# Following an antibody Fv against CitS, change by change

The target is the sensor protein CitS from Halalkalibacterium halodurans: AQTHEFSNKLNTISGFLQLGKIDEAVDFIQKERKIQQEWIHFFIERVNDPTVSAVLLGKISQAQELGIDVDIDPSSQLLTPLQERQQELLVTMIGNLLENAFDALLASGIENKKIYISFTDMGDDFIFEVEDNGPGIPPQLMESIFEEGFSTKEGTHRGFGLALVKKAVHELGGAIFLEEGELGGACFVLTIPKHE

The starting Fv, with its heavy and light chains each numbered sequentially, is: VH: EVQLVESGGGLVQPGGSLRLSCAASGFTFSNYAMHWVRQAPGKGLEWVARISWSGGYTRYADSVKGRFTISADTSKNTAYLQMNSLRAEDTAVYYCARGGFRYPLDYWGQGTLVTVSS VL: DIQMTQSPSSLSASVGDRVTITCRASQSIYSYVAWYQQKPGKAPKLLIYAASSLQSGVPSRFSGSRSGTDFTLTISSLQPEDFATYYCQQYYSWPLTFGQGTKVEIK

Predicted structure:
Amino acid sequence: AQTHEFSNKLNTISGFLQLGKIDEAVDFIQKERKIQQEWIHFFIERVNDPTVSAVLLGKISQAQELGIDVDIDPSSQLLTPLQERQQELLVTMIGNLLENAFDALLASGIENKKIYISFTDMGDDFIFEVEDNGPGIPPQLMESIFEEGFSTKEGTHRGFGLALVKKAVHELGGAIFLEEGELGGACFVLTIPKHE
Amino acid sequence: EVQLVESGGGLVQPGGSLRLSCAASGFTFSNYAMHWVRQAPGKGLEWVARISWSGGYTRYADSVKGRFTISADTSKNTAYLQMNSLRAEDTAVYYCARGGFRYPLDYWGQGTLVTVSS
Amino acid sequence: DIQMTQSPSSLSASVGDRVTITCRASQSIYSYVAWYQQKPGKAPKLLIYAASSLQSGVPSRFSGSRSGTDFTLTISSLQPEDFATYYCQQYYSWPLTFGQGTKVEIK
Repeated sequence: AQTHEFSNKLNTISGFLQLGKIDEAVDFIQKERKIQQEWIHFFIERVNDPTVSAVLLGKISQAQELGIDVDIDPSSQLLTPLQERQQELLVTMIGNLLENAFDALLASGIENKKIYISFTDMGDDFIFEVEDNGPGIPPQLMESIFEEGFSTKEGTHRGFGLALVKKAVHELGGAIFLEEGELGGACFVLTIPKHE
Repeated sequence: EVQLVESGGGLVQPGGSLRLSCAASGFTFSNYAMHWVRQAPGKGLEWVARISWSGGYTRYADSVKGRFTISADTSKNTAYLQMNSLRAEDTAVYYCARGGFRYPLDYWGQGTLVTVSS
Repeated sequence: DIQMTQSPSSLSASVGDRVTITCRASQSIYSYVAWYQQKPGKAPKLLIYAASSLQSGVPSRFSGSRSGTDFTLTISSLQPEDFATYYCQQYYSWPLTFGQGTKVEIK
């Protein structure tokens, strides 16, 4: 799906250029990048790690293509330098939490799909939160969704990546929590100590 | 210089409505969340509501859910608190404050008094 | 909801005294604690965030510390302008909650 959408955009640009409509090509490119420019400015000011910024930008772009509205708490910041291992595992954890939310929302019947992201380095820990407005997690599944081999077929469309997140955060000495989200869905909270 | 200026307080009867405003200056409003915190006369501080800047994501204290609505106008750098079905226990000084999730309330306005009395 | 139990509710002290105010969270909140100063008729002012970080412009006589779920605000040498009410506040989880306040009065 992403490959087809990218090809369509390239064909549109190429068509304008072949017809000598340079101003139209520039306008199309600028409009396609306008929302990304606002996110890029946010990440330049608030996130001091280019790898984490790239993952978040990539996932925001993917969400837009999926029809999912993503919002980041404007007070979010990650300005404290990450150790190399923290960066590697955090990128994996962020990606898997967002994919879990995408899967749950896409499997739901709701039309106004939303994800809310917040993160902070204003304490002894790095904290990341990913909240969606999809189906929540039944109480009887709350502990089992982190187990290896848990199937998304079991009615939540969450799970496989969550076991990886739990292993990764444990390696960093942190924890993952599931909270009841105010959007009506799931709210996953990562805590990672800055120092072991 | 960061400034937050509340307005719209006053005297209102039980069951009435009032809309508070918080005008922000000296910072990029869209980089923060805005909160309302209230303080009844002679009492402590109680968090009331917050809004993320993208305009959609709000949180409320249980005591005000369903009666109060927080909103923001980015073009005016202004947050609002629409207060409906007011009760005597809503009588307080209402402060707006700049903050966010897991981010402290680092600047506060001077407050606006709301009195709910027959 | 996370309760922040603050003590004492009031204290009297002299200029130059060392003052200690404590706050206990009802569950783990890591270091997501702020301390505010409020003078009569004025808005609260942030003093300490992240349990121990001093807000810009706040005198170095103010400090904060954490031991588990116990948090402490210390004023190392009380000045005349420090007579006020102090609040702790957790900002780890919704709803945000405050301690009941500690009024510091001149002896």

Every structure and every effect on binding described here is a computed prediction, plausible perhaps, but never measured.

## The heavy-chain loops

The first variant combines heavy M34I, heavy G56K and light Q55E, and predicted binding stays as poor as at the start. The changes lie in the loops CDR-H1, CDR-H2 and CDR-L2, respectively. Neither the starting Fv nor this variant can be placed reliably on CitS, so there are no contacts to interpret.

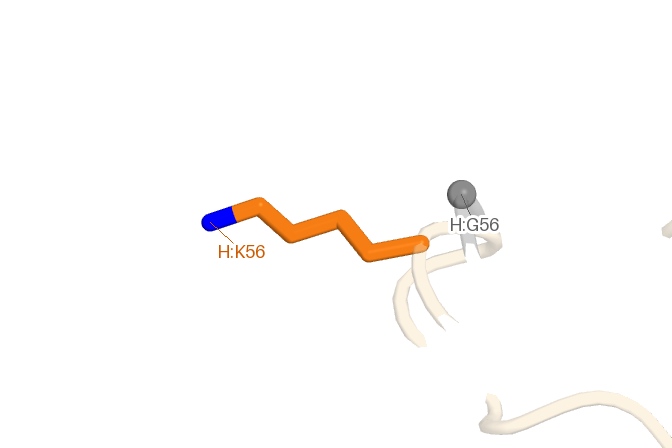
Heavy G56K, with the old binder laid onto the new pose, the old side chain gray and the new one orange; target residues, blue in close-ups, are too distant to appear. These views use one predicted model apiece and draw its polar contacts as dashes; some don't hold up in repeat predictions, and the text doesn't count them.

Pairing heavy M34I with heavy S52Y in CDR-H2 also leaves the prediction unimproved. Tyrosine offers much more surface than serine, but the Fv's position remains uncertain.

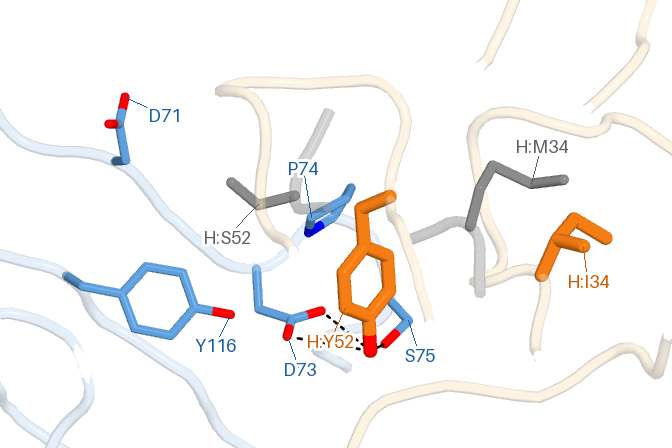
Heavy S52Y and M34I, with target D71, D73, P74, S75 and Y116.

Next, heavy M34I comes with heavy G100S and L105F, both in CDR-H3. The calculation finds this equally poor, again without a trustworthy arrangement of the complex, and the starting sequence remains the best design so far.

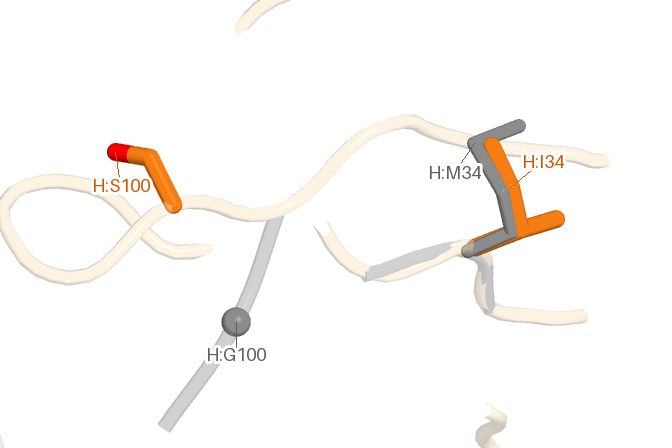
Heavy G100S and M34I, with the old binder laid onto the new pose and no target residue near enough to draw.

## CDR-H1 and its neighbors

Heavy A33H together with heavy M34I greatly improves predicted binding. The Fv now takes up a defined position, in which heavy H33 rests against target D73 and hydrogen bonds to it. Histidine can donate a hydrogen bond to a carboxylate, which alanine's methyl group cannot do. Heavy I34 makes no consistent target contact and is present in all three earlier variants, so the histidine is the likelier cause, although it is not tested without the isoleucine. Both changes are carried forward.

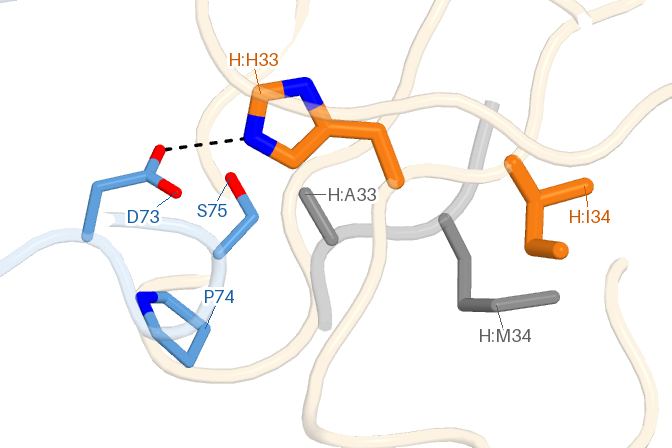
Heavy A33H and M34I beside target D73, P74 and S75.

The following variant makes heavy N31R, heavy H33A and light Q55E, and is strongly disfavored by the calculation. Beforehand, heavy N31 has a backbone hydrogen bond with target R46, heavy H33 holds target D73, and light Q55 has no regular partner. Afterward, the Fv has no reliable placement. An arginine near target R46 could be repelled, but losing the histidine might be enough by itself.

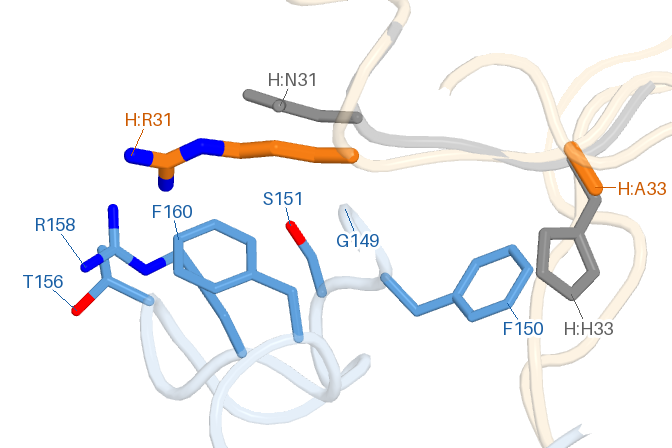
Heavy N31R and H33A, with the old binder laid onto the new pose, near target G149, F150, S151, T156, R158 and F160.

With heavy N31S and H33A, predicted binding is again sharply reduced, and the defined complex disappears. Serine is small and neutral, so charge repulsion cannot explain both results. The shared loss of the contact between heavy H33 and target D73 is the simpler inference.

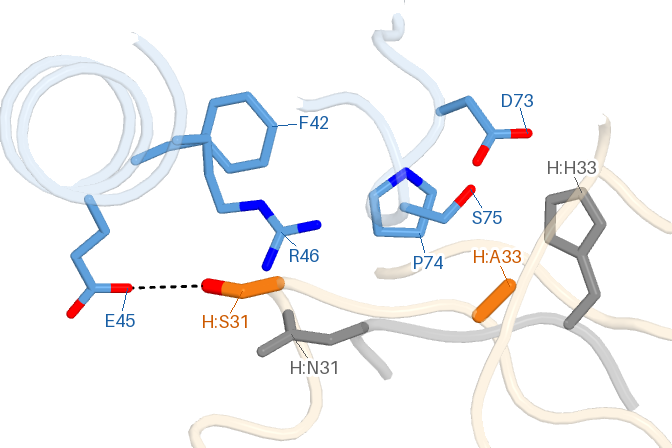
Heavy N31S and H33A, with target F42, E45, R46, D73, P74 and S75.

Heavy G55K in CDR-H2, combined with light L96Y in CDR-L3, leaves predicted binding essentially unchanged. The glycine only grazes target D71, whereas the lysine lies against it and forms a salt bridge. Light position 96 has no lasting target contact with either side chain. Meanwhile, heavy S54 loses its packing against target P74, and heavy Y57 against target E182. These losses may cancel the new salt bridge, and neither change is kept.

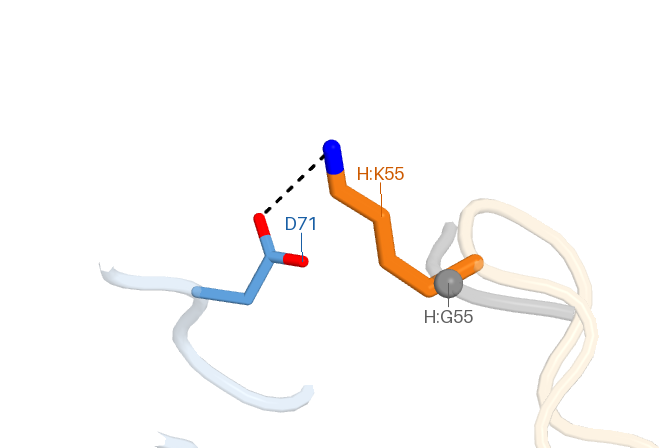
Heavy G55K beside target D71.

## CDR-H3 and the surrounding loops

A variant with heavy H33A, Y103W and L105F is expected to hurt binding badly. In the best design so far, heavy Y103 sits against target M122, while heavy L105 has no consistent target partner. The variant cannot be positioned with confidence. Since it also removes heavy H33, as the other two steep declines do, it says little about the larger CDR-H3 side chains.

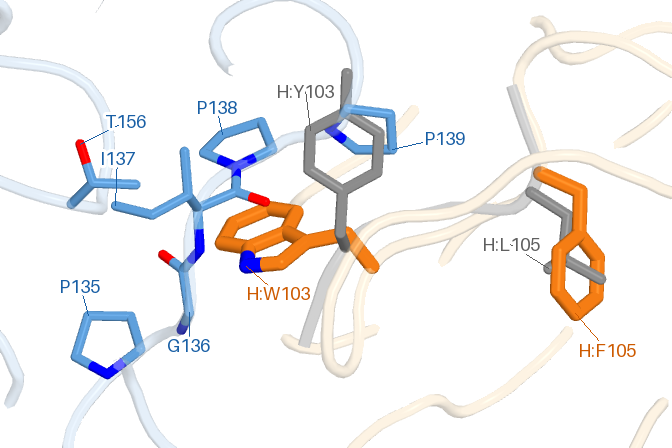
Heavy Y103W and L105F, with the old binder laid onto the new pose, near target P135 through P139 and T156.

Heavy N31D, heavy F101Y and light S28R come next, and the calculation favors them. Heavy D31 replaces the backbone hydrogen bond to target R46 with a salt bridge, a natural pairing of opposite charges. Heavy Y101 keeps the phenylalanine's backbone hydrogen bond with target S75 and its packing against target S118, F119, T120 and E129. It gives up contact with target I127 but adds a hydrogen bond to E129, as its hydroxyl allows. Light R28, in CDR-L1, has no stable contact. Either new polar interaction could contribute, and all three changes enter the best design so far.

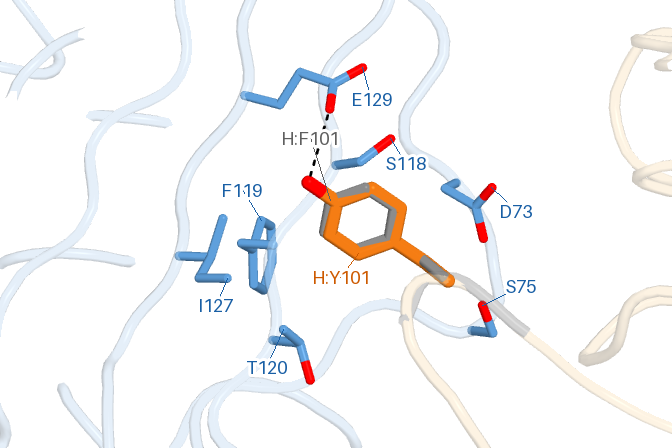
Heavy F101Y among target D73, S75, S118, F119, T120, I127 and E129.

Making heavy W53P and Y101F together has little net effect on predicted binding. Heavy position 53, in CDR-H2, does not steadily engage the target before or after. Heavy F101 loses the hydrogen bond to target E129 and regains target I127. Elsewhere, heavy D31 gains a backbone hydrogen bond with target S75, while heavy S52 lets go of target Y116 and heavy Y57 loses contacts with target D71 and K114. The pair is not adopted.

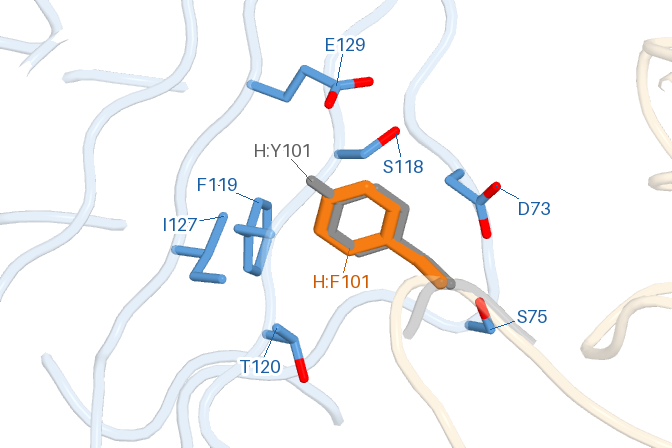
Heavy Y101F, from the variant with heavy W53P, near target S75, S118, T120, I127 and E129.

On its own, heavy Y101F reduces predicted binding. The ring still covers the same target strands, but its hydrogen bond to target E129 is gone. Other losses include the salt bridge from heavy R102 to target E179, and new contacts from heavy D31 and S54 apparently do not compensate. This isolates the hydroxyl as useful, so tyrosine stays. It also suggests that heavy W53P offsets the loss in the previous variant, though the contacts do not show how.

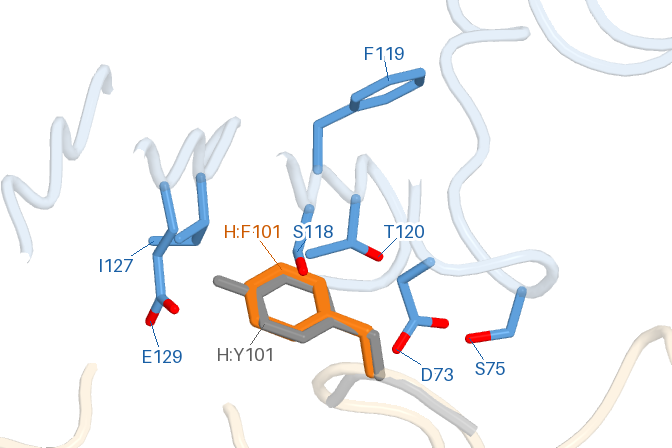
Heavy Y101F with target S75, S118, F119, T120, I127 and E129.

## Where the light chain meets CDR-H3

Light A50Y, in CDR-L2, is disfavored by the calculation. Alanine only brushes target M122 and G123, and tyrosine packs against both. Contacts also appear elsewhere, including a salt bridge from heavy R59 to target E131. However, the salt bridges from heavy R50 to target E182 and from heavy R102 to target E129 are lost, as is the hydrogen bond from heavy Y57 to target K114. The bulky ring may shift the Fv at the heavy chain's expense, and alanine is retained.

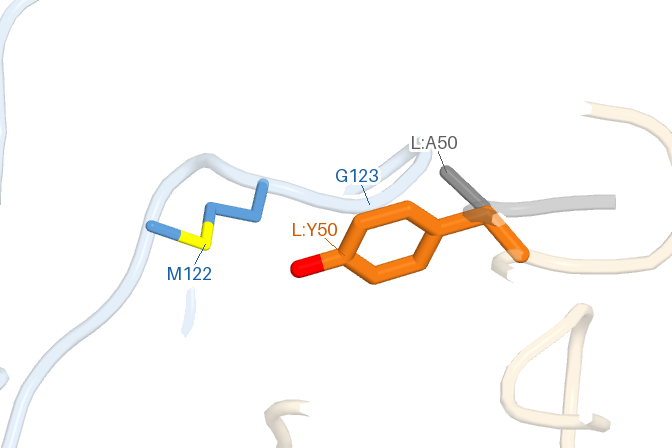
Light A50Y beside target M122 and G123.

With light Y91H in CDR-L3, predicted binding improves slightly. The tyrosine has no steady target contact, and the histidine only just reaches target M122. More happens at heavy Y103, which now lies against target S75 and hydrogen bonds to its backbone and to target Q77, while heavy Y57 loses its packing against target D71. The smaller ring may act indirectly by giving CDR-H3 room to settle. This variant becomes the best design so far.

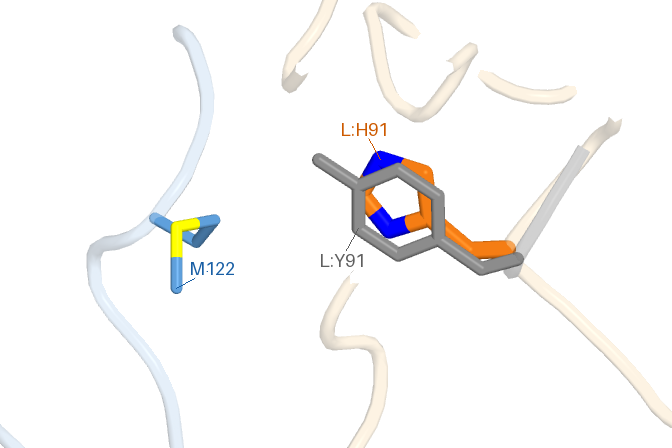
Light Y91H near target M122.

Heavy Y101F, tried in this new background, is again expected to hurt. Both rings pack against the same target residues, now including I127, so the only local difference is the missing hydrogen bond to target E129. Farther away, heavy Y57 gains contact with target K114 and light A50 loses target M122. The repeated result strengthens the case for the hydroxyl.

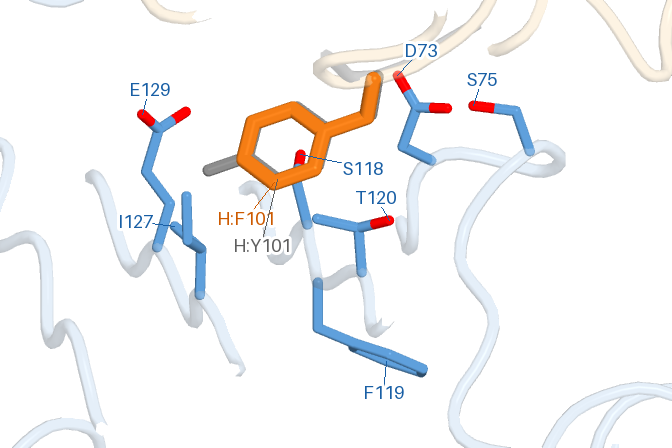
Heavy Y101F surrounded by target S75, S118, F119, T120, I127 and E129.

Combining heavy Y101F, light R28S and light H91Y lowers predicted binding. Heavy position 101 loses its hydrogen bond to target E129, light position 91 loses its faint contact with target M122, and heavy Y103 releases target S75 and Q77. This agrees with the single changes at those two positions. Light position 28 lacks a regular target contact either way, and its contribution remains unresolved.

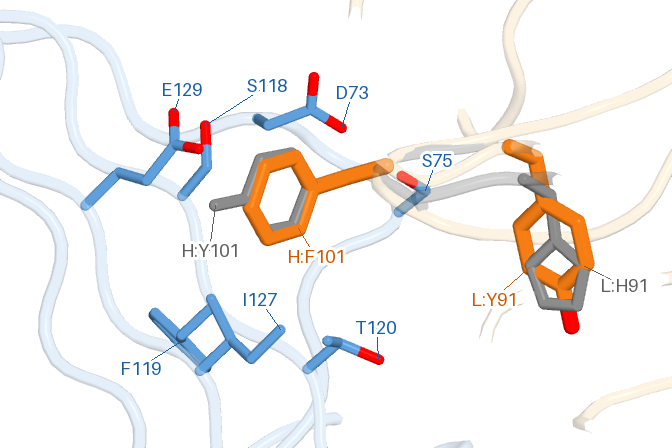
Heavy Y101F and light H91Y, with target D73, S75, S118, F119, T120, I127 and E129.

## The whole interface

The best design overall carries heavy N31D, A33H, M34I and F101Y with light S28R and Y91H. Its modelled interface is confident, and its predicted binding is far better than that of the starting Fv.

Its sequence is: VH: EVQLVESGGGLVQPGGSLRLSCAASGFTFSDYHIHWVRQAPGKGLEWVARISWSGGYTRYADSVKGRFTISADTSKNTAYLQMNSLRAEDTAVYYCARGGYRYPLDYWGQGTLVTVSS VL: DIQMTQSPSSLSASVGDRVTITCRASQRIYSYVAWYQQKPGKAPKLLIYAASSLQSGVPSRFSGSRSGTDFTLTISSLQPEDFATYYCQQHYSWPLTFGQGTKVEIK

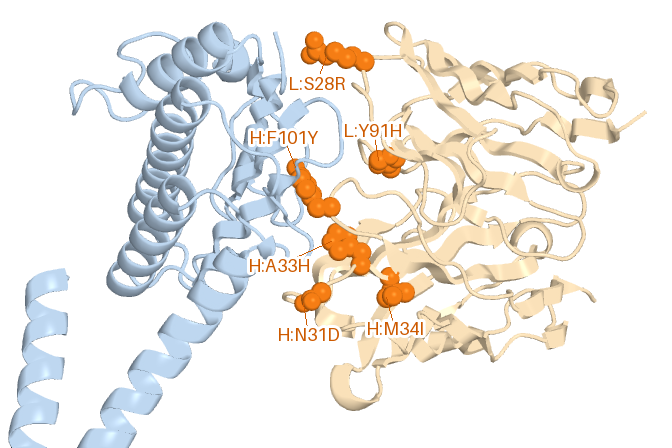
The final complex, with the target pale blue, the binder pale orange and side chains that differ from the start as orange spheres.

The predictions favor a binder that lays aromatic rings over the strands and adjoining loops of CitS and supplies partners for the charged residues there. The best-supported choices are histidine at heavy 33, facing target D73, and tyrosine at heavy 101, whose ring covers target S118 through T120 while it hydrogen bonds to target E129. Aspartate at heavy 31 suits target R46, though its benefit is never isolated. Histidine at light 91 gives a small, probably indirect gain.

Unchanged residues complete the modelled interface. Heavy R50 and R59 form salt bridges with target E182, and heavy R102 with target E129 and E179. Heavy Y57 hydrogen bonds to target D71 and rests on target Y116, E182 and L183. Heavy Y103 and P104 surround target M122 together with light Y32, Y49 and A50, while light Y30 and S31 reach target D125 and D124.

The predictions argue against returning heavy 33 to alanine, removing the hydroxyl at heavy 101, or placing a bulky tyrosine at light 50. They favor adding contacts that preserve the surrounding network, since a new salt bridge or a larger packing surface can bring no predicted gain when other contacts are lost.